Client: The target is an NTPase from Euryarchaeota: MIIVITGEKHVGKTTVLKKIIENLGKDIFGVISESFNDGFWVEDLNTKEKRVLASKNKIGFKLRGYYFDPEVIKFVKKALERKGEILVYDEIGYLEMNGFIDVFKYLKKNSIVIVRKDILKDVLKKMDEYKVFTVTKKNRNVIANKILELCNNIF

The starting minibinder is: SQAEREERGVSPDQDDFGYDAVQKFLRAMARAKRAGDDEGYRYLSEDLGDYVQNSPAGRRAYRVIAAQ

Predicted structure:
Amino acid sequence: MIIVITGEKHVGKTTVLKKIIENLGKDIFGVISESFNDGFWVEDLNTKEKRVLASKNKIGFKLRGYYFDPEVIKFVKKALERKGEILVYDEIGYLEMNGFIDVFKYLKKNSIVIVRKDILKDVLKKMDEYKVFTVTKKNRNVIANKILELCNNIF
Amino acid sequence: SQAEREERGVSPDQDDFGYDAVQKFLRAMARAKRAGDDEGYRYLSEDLGDYVQNSPAGRRAYRVIAAQ
Repeated sequence: MIIVITGEKHVGKTTVLKKIIENLGKDIFGVISESFNDGFWVEDLNTKEKRVLASKNKIGFKLRGYYFDPEVIKFVKKALERKGEILVYDEIGYLEMNGFIDVFKYLKKNSIVIVRKDILKDVLKKMDEYKVFTVTKKNRNVIANKILELCNNIF
Repeated sequence: SQAEREERGVSPDQDDFGYDAVQKFLRAMARAKRAGDDEGYRYLSEDLGDYVQNSPAGRRAYRVIAAQ
């Protein structure tokens, strides 16, 4: 089962995800990411190491307006290859959809993923069994508990 | 093996990454074309062009692949 979290940019999807994984009580692995001015960084959930994955600085290759550092792509791939019960992946976007990181081969485990709203339909086509939750400004303070309740029943 | 060597990494080999990236751009473009995704194809083509124009590793990789 894949739990899919989506919603508008900057609505608080990562904050909702953090609340879920802090209370899940399972052995998790994977990555989370957060935006900063003109980019975002990624954190390995096991080591807590952080790296800048995407920026406006011309390092690496550009994809849809951001430059991606090849060293950090390797860092993400290493995080995906760790052992654990639940895969957590924040965020599936164009990097993953275009095959630069093959996240979908790891989603055979029970997983919690954040997916960009503008590509959600295409991402769901690559998934077999999933449940979608949309974070909004109205529900962001309570939706984590709803998702956690489902995770406790099915994970 | 390949991923393990890259992950083991001293400095990344820019030429190895460049070859991998250009191949992935071209594969993604082929998938977009087969799917009739004209917008996706256009974005990928522009971004591949940027990589080739602005990165020595990208330029070298593209020349190798184009020569086949």

Consultant: All structures and binding outcomes here are computed predictions, not measurements.

Client: Is F25Y better, worse or the same for binding, compared with the starting design?

Consultant: Far worse, by prediction. The binder's Phe25, in helix 2, rests against target Phe61 and Phe100, and with tyrosine no reliable bound arrangement emerges. The added hydroxyl is probably costly to bury among these nonpolar rings. The start remains the parent, meaning the best design so far.

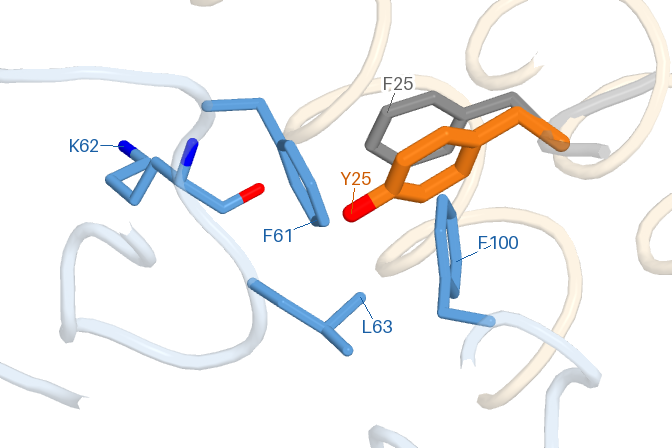
F25Y overlaid on the parent's pose, with the old side chain gray, the new one orange, and target Phe61, Lys62, Leu63 and Phe100 blue. In every panel, a dashed line is a polar contact in that particular model; the text goes by what most predictions agree on, which may be fewer bonds.

Client: Would E7D bind better or worse than the parent?

Consultant: Neither; predicted binding is about the same. In helix 1, neither glutamate nor the shorter aspartate makes lasting contact with the target. Glu7 stays.

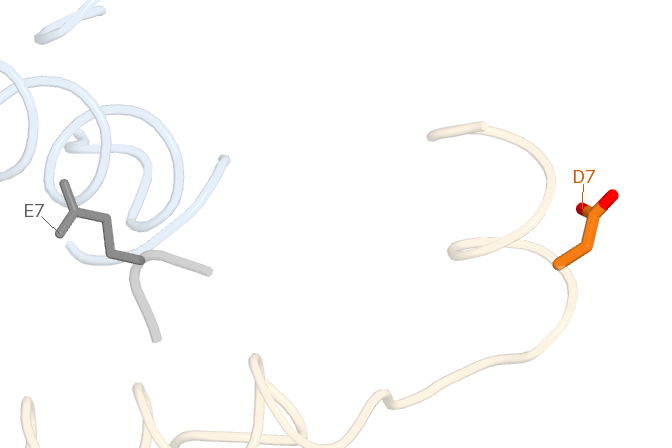
E7D, with no target residue near enough to draw.

Client: How does Y51V look?

Consultant: Poor; modelled binding deteriorates sharply. Tyr51 in binder helix 3 lies against target Gly60 and Phe61, whereas the valine candidate cannot be placed with confidence. A short, branched side chain presumably cannot cover the same surface as the ring.

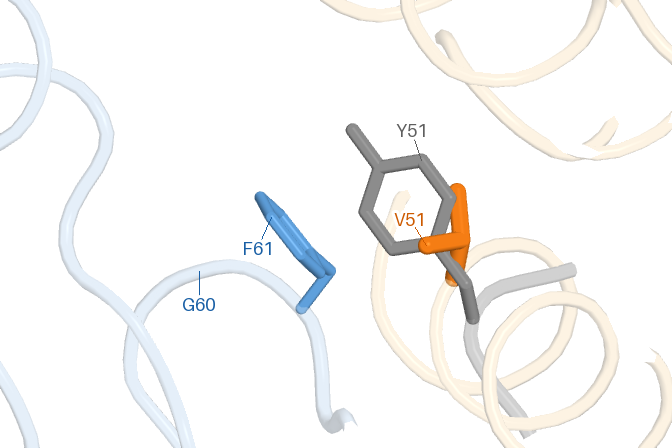
Y51V overlaid on the parent's pose, beside target Gly60 and Phe61.

Client: Is A28Q likely to be harmful?

Consultant: No, it is predicted to be neutral. Alanine and glutamine at this helix 2 position both touch target Asn98. Binder Lys24 also loses a like-charge approach to target Lys77, without net benefit, so Ala28 stays.

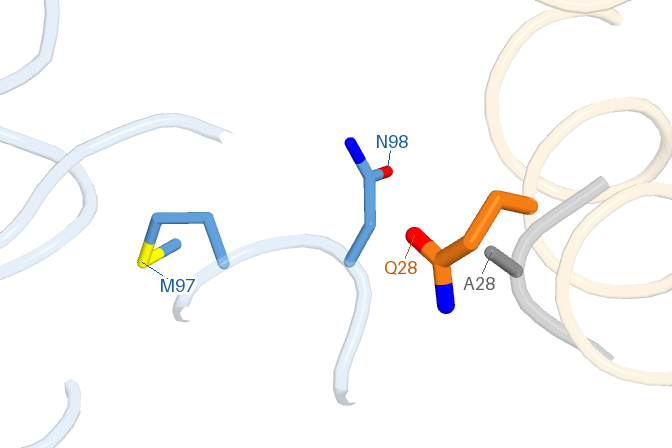
A28Q beside target Met97 and Asn98.

Client: Is G40N a gain or a loss, in your view?

Consultant: A large predicted gain. Gly40 in helix 3 only grazes target Arg64, while asparagine hydrogen-bonds to both Arg64 and Asn98 of the target. Its amide can donate and accept hydrogen bonds, which plausibly outweighs the loss of one between binder Asp50 and target Tyr67. This candidate becomes the parent.

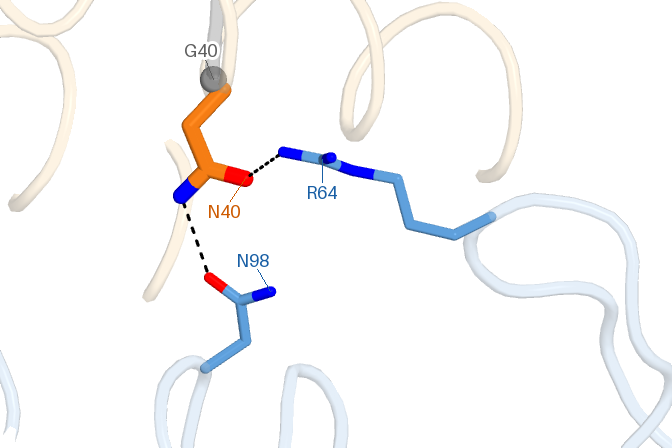
G40N with target Arg64 and Asn98.

Client: Is F25W+Y43F better, worse or the same?

Consultant: Much worse in the predictions. Trp25 still meets target Phe61 and Phe100, and Phe43 in helix 3 still leans on target Arg64, though binder Asp47 loses its salt bridge to target Lys62. Extra bulk at 25 or the missing hydroxyl at 43 could be responsible; the pair doesn't separate them.

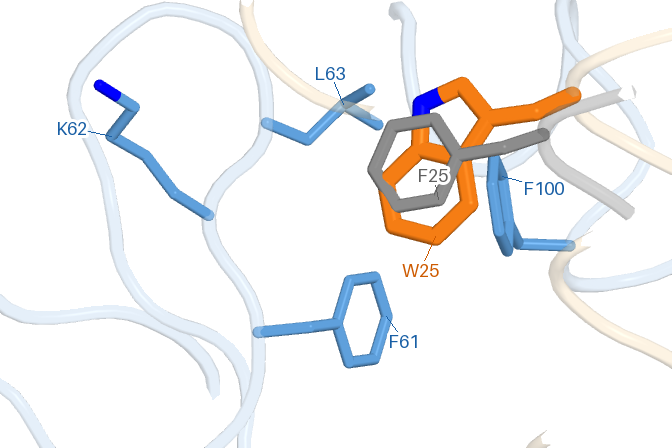
F25W with target Phe61, Lys62, Leu63 and Phe100.

Client: Would A21S+A28S bind better or worse than the parent?

Consultant: Worse, as modelled. Both helix 2 positions keep their target partners, Phe61 for 21 and Asn98 for 28, and Ser28 even adds a hydrogen bond to the Asn98 backbone. A hydroxyl beside the Phe61 ring may cost more than that bond returns, but neither change appears alone.

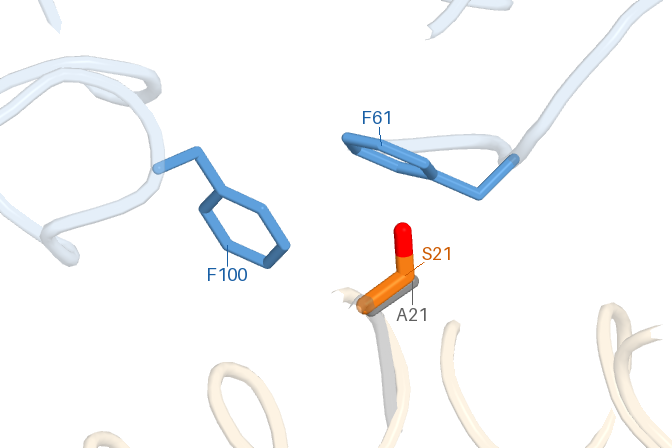
A21S near target Phe61 and Phe100.

Client: How does Y51W look for binding?

Consultant: Poor, with a large predicted drop. Tryptophan keeps tyrosine's contact with target Phe61 but loses Gly60, and the salt bridge to target Lys62 passes from binder Asp47 to Asp50. Since valine also fares badly, this spot seems to need tyrosine's particular shape.

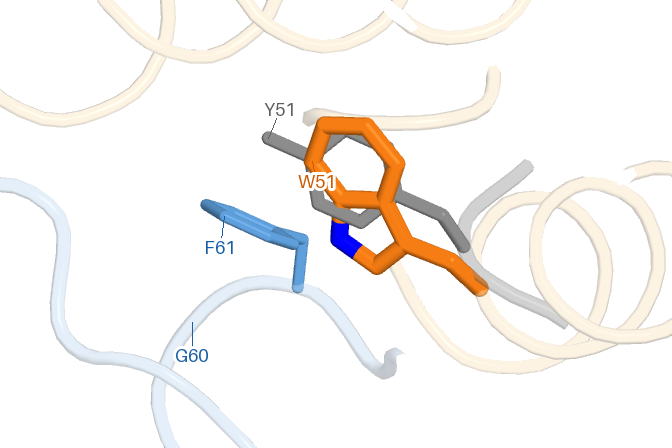
Y51W against target Gly60 and Phe61.

Client: Is D15F likely to hurt?

Consultant: No, it is predicted to help. Neither residue at this helix 2 position touches the target consistently, and binder Asp47 loses its salt bridge to target Lys62, so the contacts don't explain the gain. Phe15 joins Asn40 in the parent.

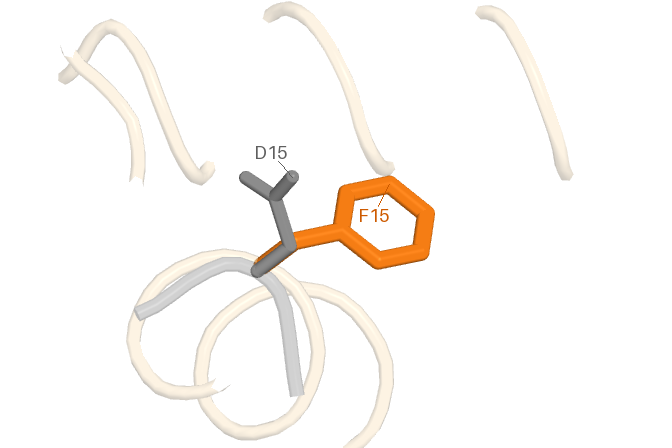
D15F, with no target residue within drawing range.

Client: Would you call F25L+L44F a gain or a loss?

Consultant: A heavy computed loss. Leu25 gives up target Phe61 and Phe100 and only brushes Leu63. In helix 3, position 44 trades target Asn98 for Leu63, Arg64 and Tyr94. Binder Ala28 and Arg31 also let go of Asn98, suggesting that helix 2 shifts, though either change could drive that.

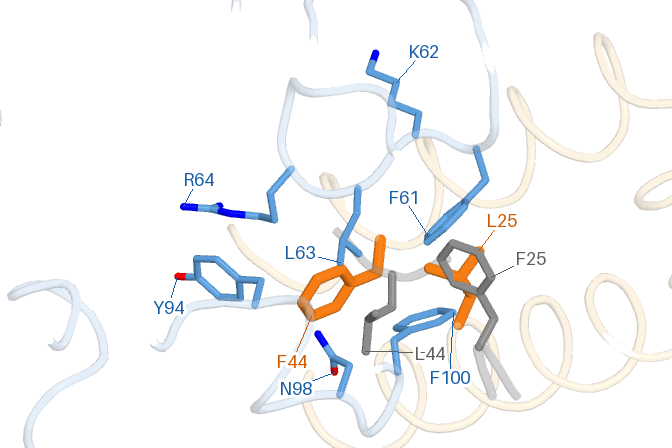
F25L+L44F among target Phe61, Leu63, Arg64, Tyr94, Asn98 and Phe100.

Client: Is D50Y better than the parent, worse or the same?

Consultant: Far worse, the predictions say. Asp50 in helix 3 sits against target Lys62. Tyrosine keeps that contact and adds packing and a hydrogen bond with target Tyr67. Removing a negative charge beside the lysine may be the cost; added contacts alone don't make a better candidate.

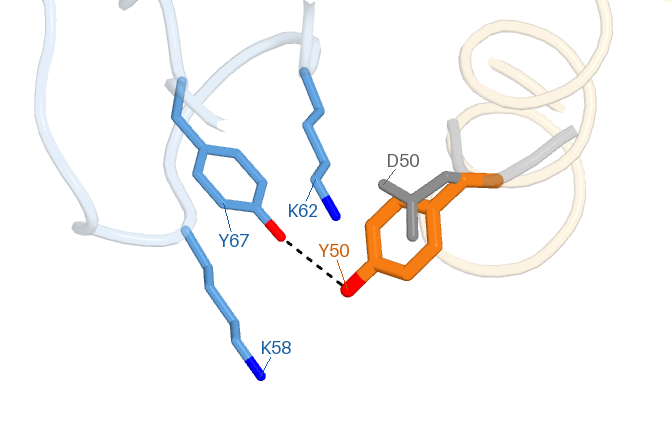
D50Y with target Lys58, Lys62 and Tyr67.

Client: Would N40E bind better or worse?

Consultant: It is expected to bind much worse than the parent. Glutamate forms a salt bridge with target Arg64 in place of asparagine's hydrogen bonds to Arg64 and Asn98. Binder Arg31 and Leu44 lose Asn98 as well. Linking both target residues apparently matters more than matching the arginine's charge.

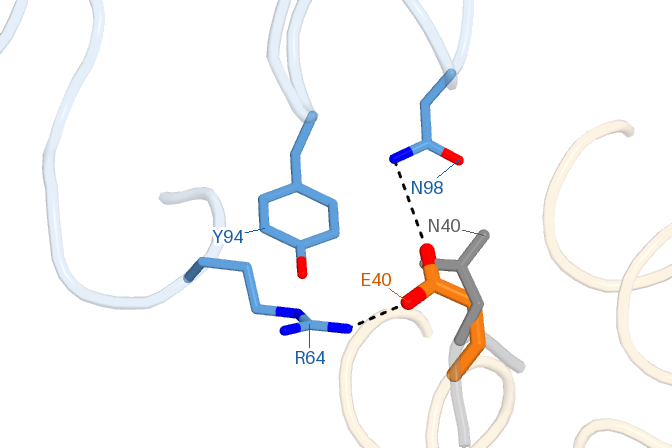
N40E with target Arg64, Tyr94 and Asn98.

Client: How does D16E+G49A look?

Consultant: Unremarkable, with predicted binding about unchanged. Position 16 in helix 2 and position 49 in helix 3 have no persistent target partner before or after. Neither change is kept.

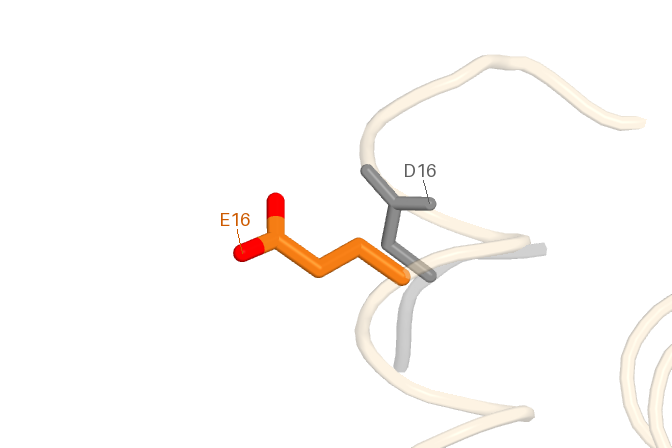
D16E, with no target residue close enough to show.

Client: Is A28L+Y43F likely to be harmful?

Consultant: Yes, severely so in the predictions. Leu28 still touches target Asn98 and Phe43 still touches target Arg64, but binder Arg31 and Asn40 lose their hydrogen bonds to Asn98. Glutamine is tolerated at 28, so size alone is an unlikely explanation. Y43F appears in two much poorer candidates, which makes it suspect without isolating it.

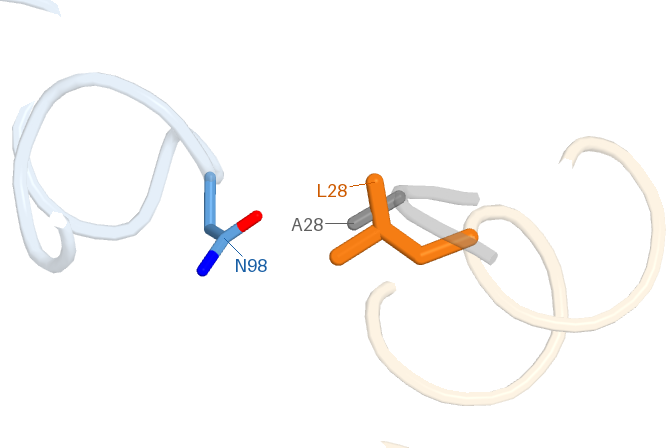
A28L beside target Asn98.

Client: Is D47M a gain or a loss?

Consultant: A large predicted loss. Asp47 in helix 3 nestles against target Lys62 and Leu63 and hydrogen-bonds to the backbone of Arg64. Methionine yields no dependable complex, probably because its largely nonpolar side chain cannot replace that bond.

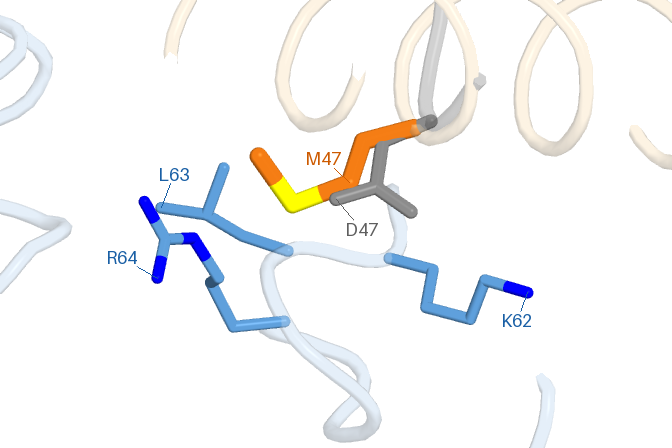
D47M overlaid on the parent's pose, with target Lys62, Leu63 and Arg64.

Client: Is F17L+A21V better, worse or the same?

Consultant: Better, as modelled. In helix 2, Phe17 contacts target Phe61 and Pro70, whereas Leu17 contacts Pro70 and Glu71. Val21 keeps alanine's contact with Phe61 and also reaches Pro70. Binder Lys24 gains a hydrogen bond to the target's Phe100 backbone, and binder Asp47 regains its salt bridge to Lys62. Shrinking one side chain while enlarging its neighbour a turn away may improve the fit, though the credit belongs to the pair. Both enter the parent.

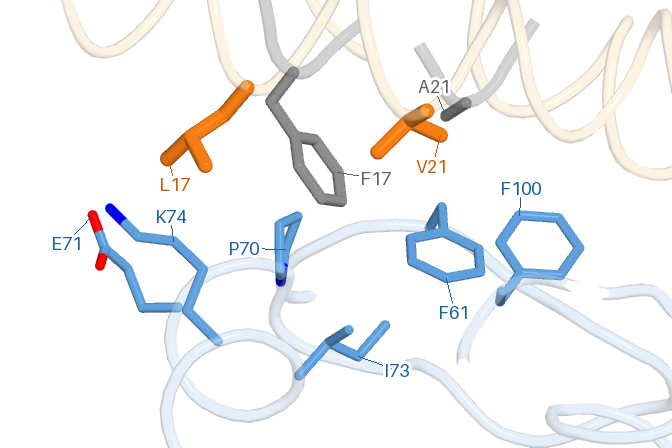
F17L+A21V with target Phe61, Pro70, Glu71, Ile73, Lys74 and Phe100.

Client: Would D47E bind better or worse than this parent?

Consultant: Worse, by prediction. Glutamate preserves the salt bridge to target Lys62 but loses the hydrogen bond to the Arg64 backbone, which binder Tyr43 now engages. The charge is unchanged, so the extra length is the likely problem.

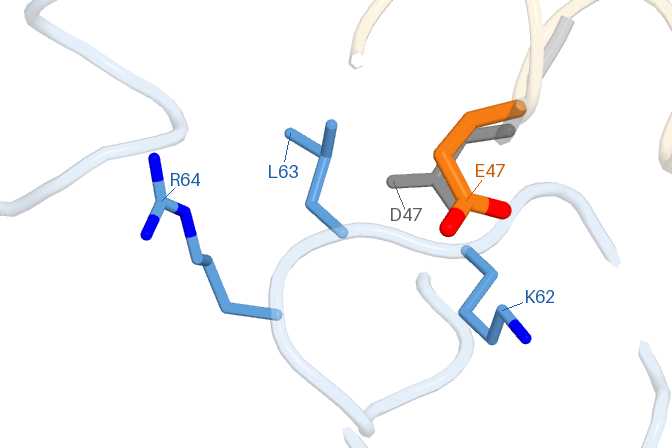
D47E with target Lys62, Leu63 and Arg64.

Client: How does D47N look?

Consultant: Poor; computed binding weakens. Asparagine still touches target Lys62, but the salt bridge and the Arg64 backbone bond disappear, and binder Asn40 loses its own bond to Arg64. Together with methionine and glutamate, this suggests the position needs both aspartate's charge and its short reach.

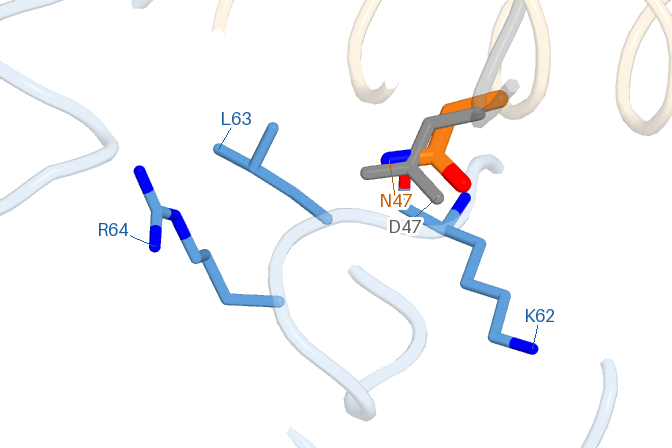
D47N with target Lys62, Leu63 and Arg64.

Client: Which candidate is best overall?

Consultant: The one carrying D15F+F17L+A21V+G40N. It is predicted to bind far better than the start, with a confidently modelled interface. Its sequence is: SQAEREERGVSPDQFDLGYDVVQKFLRAMARAKRAGDDENYRYLSEDLGDYVQNSPAGRRAYRVIAAQ

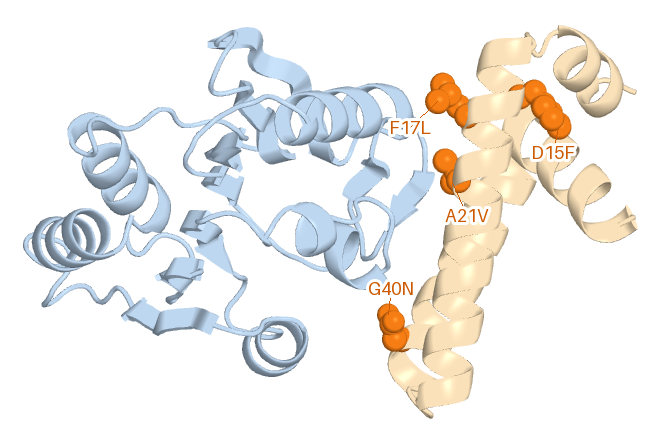
The whole final complex, with the target pale blue, the binder pale orange and side chains that differ from the start as orange spheres.

Client: What does this target want from a binder?

Consultant: The predictions favor closely fitted packing around target Phe61. Binder Phe25 spans Phe61 and Phe100, Tyr51 covers Gly60 and Phe61, and the Leu17 and Val21 pair extends the patch across Pro70.

Alongside, they favor short polar side chains: Asn40 to link target Arg64 and Asn98, and Asp47 to engage target Lys62 and the Arg64 backbone. They also support keeping binder Asp50 beside Lys62, Tyr43 against Arg64, Lys24 at Phe100, and Ala28, Arg31 and Leu44 around Asn98. Binder Phe15 is favored for reasons the contacts don't reveal.

They argue against tyrosine at 25 or 50, valine or tryptophan at 51, glutamate at 40, and lengthening or neutralizing Asp47. Resizing Phe25, removing Tyr43's hydroxyl and placing serines at 21 and 28 also look risky, though that evidence comes only from paired changes.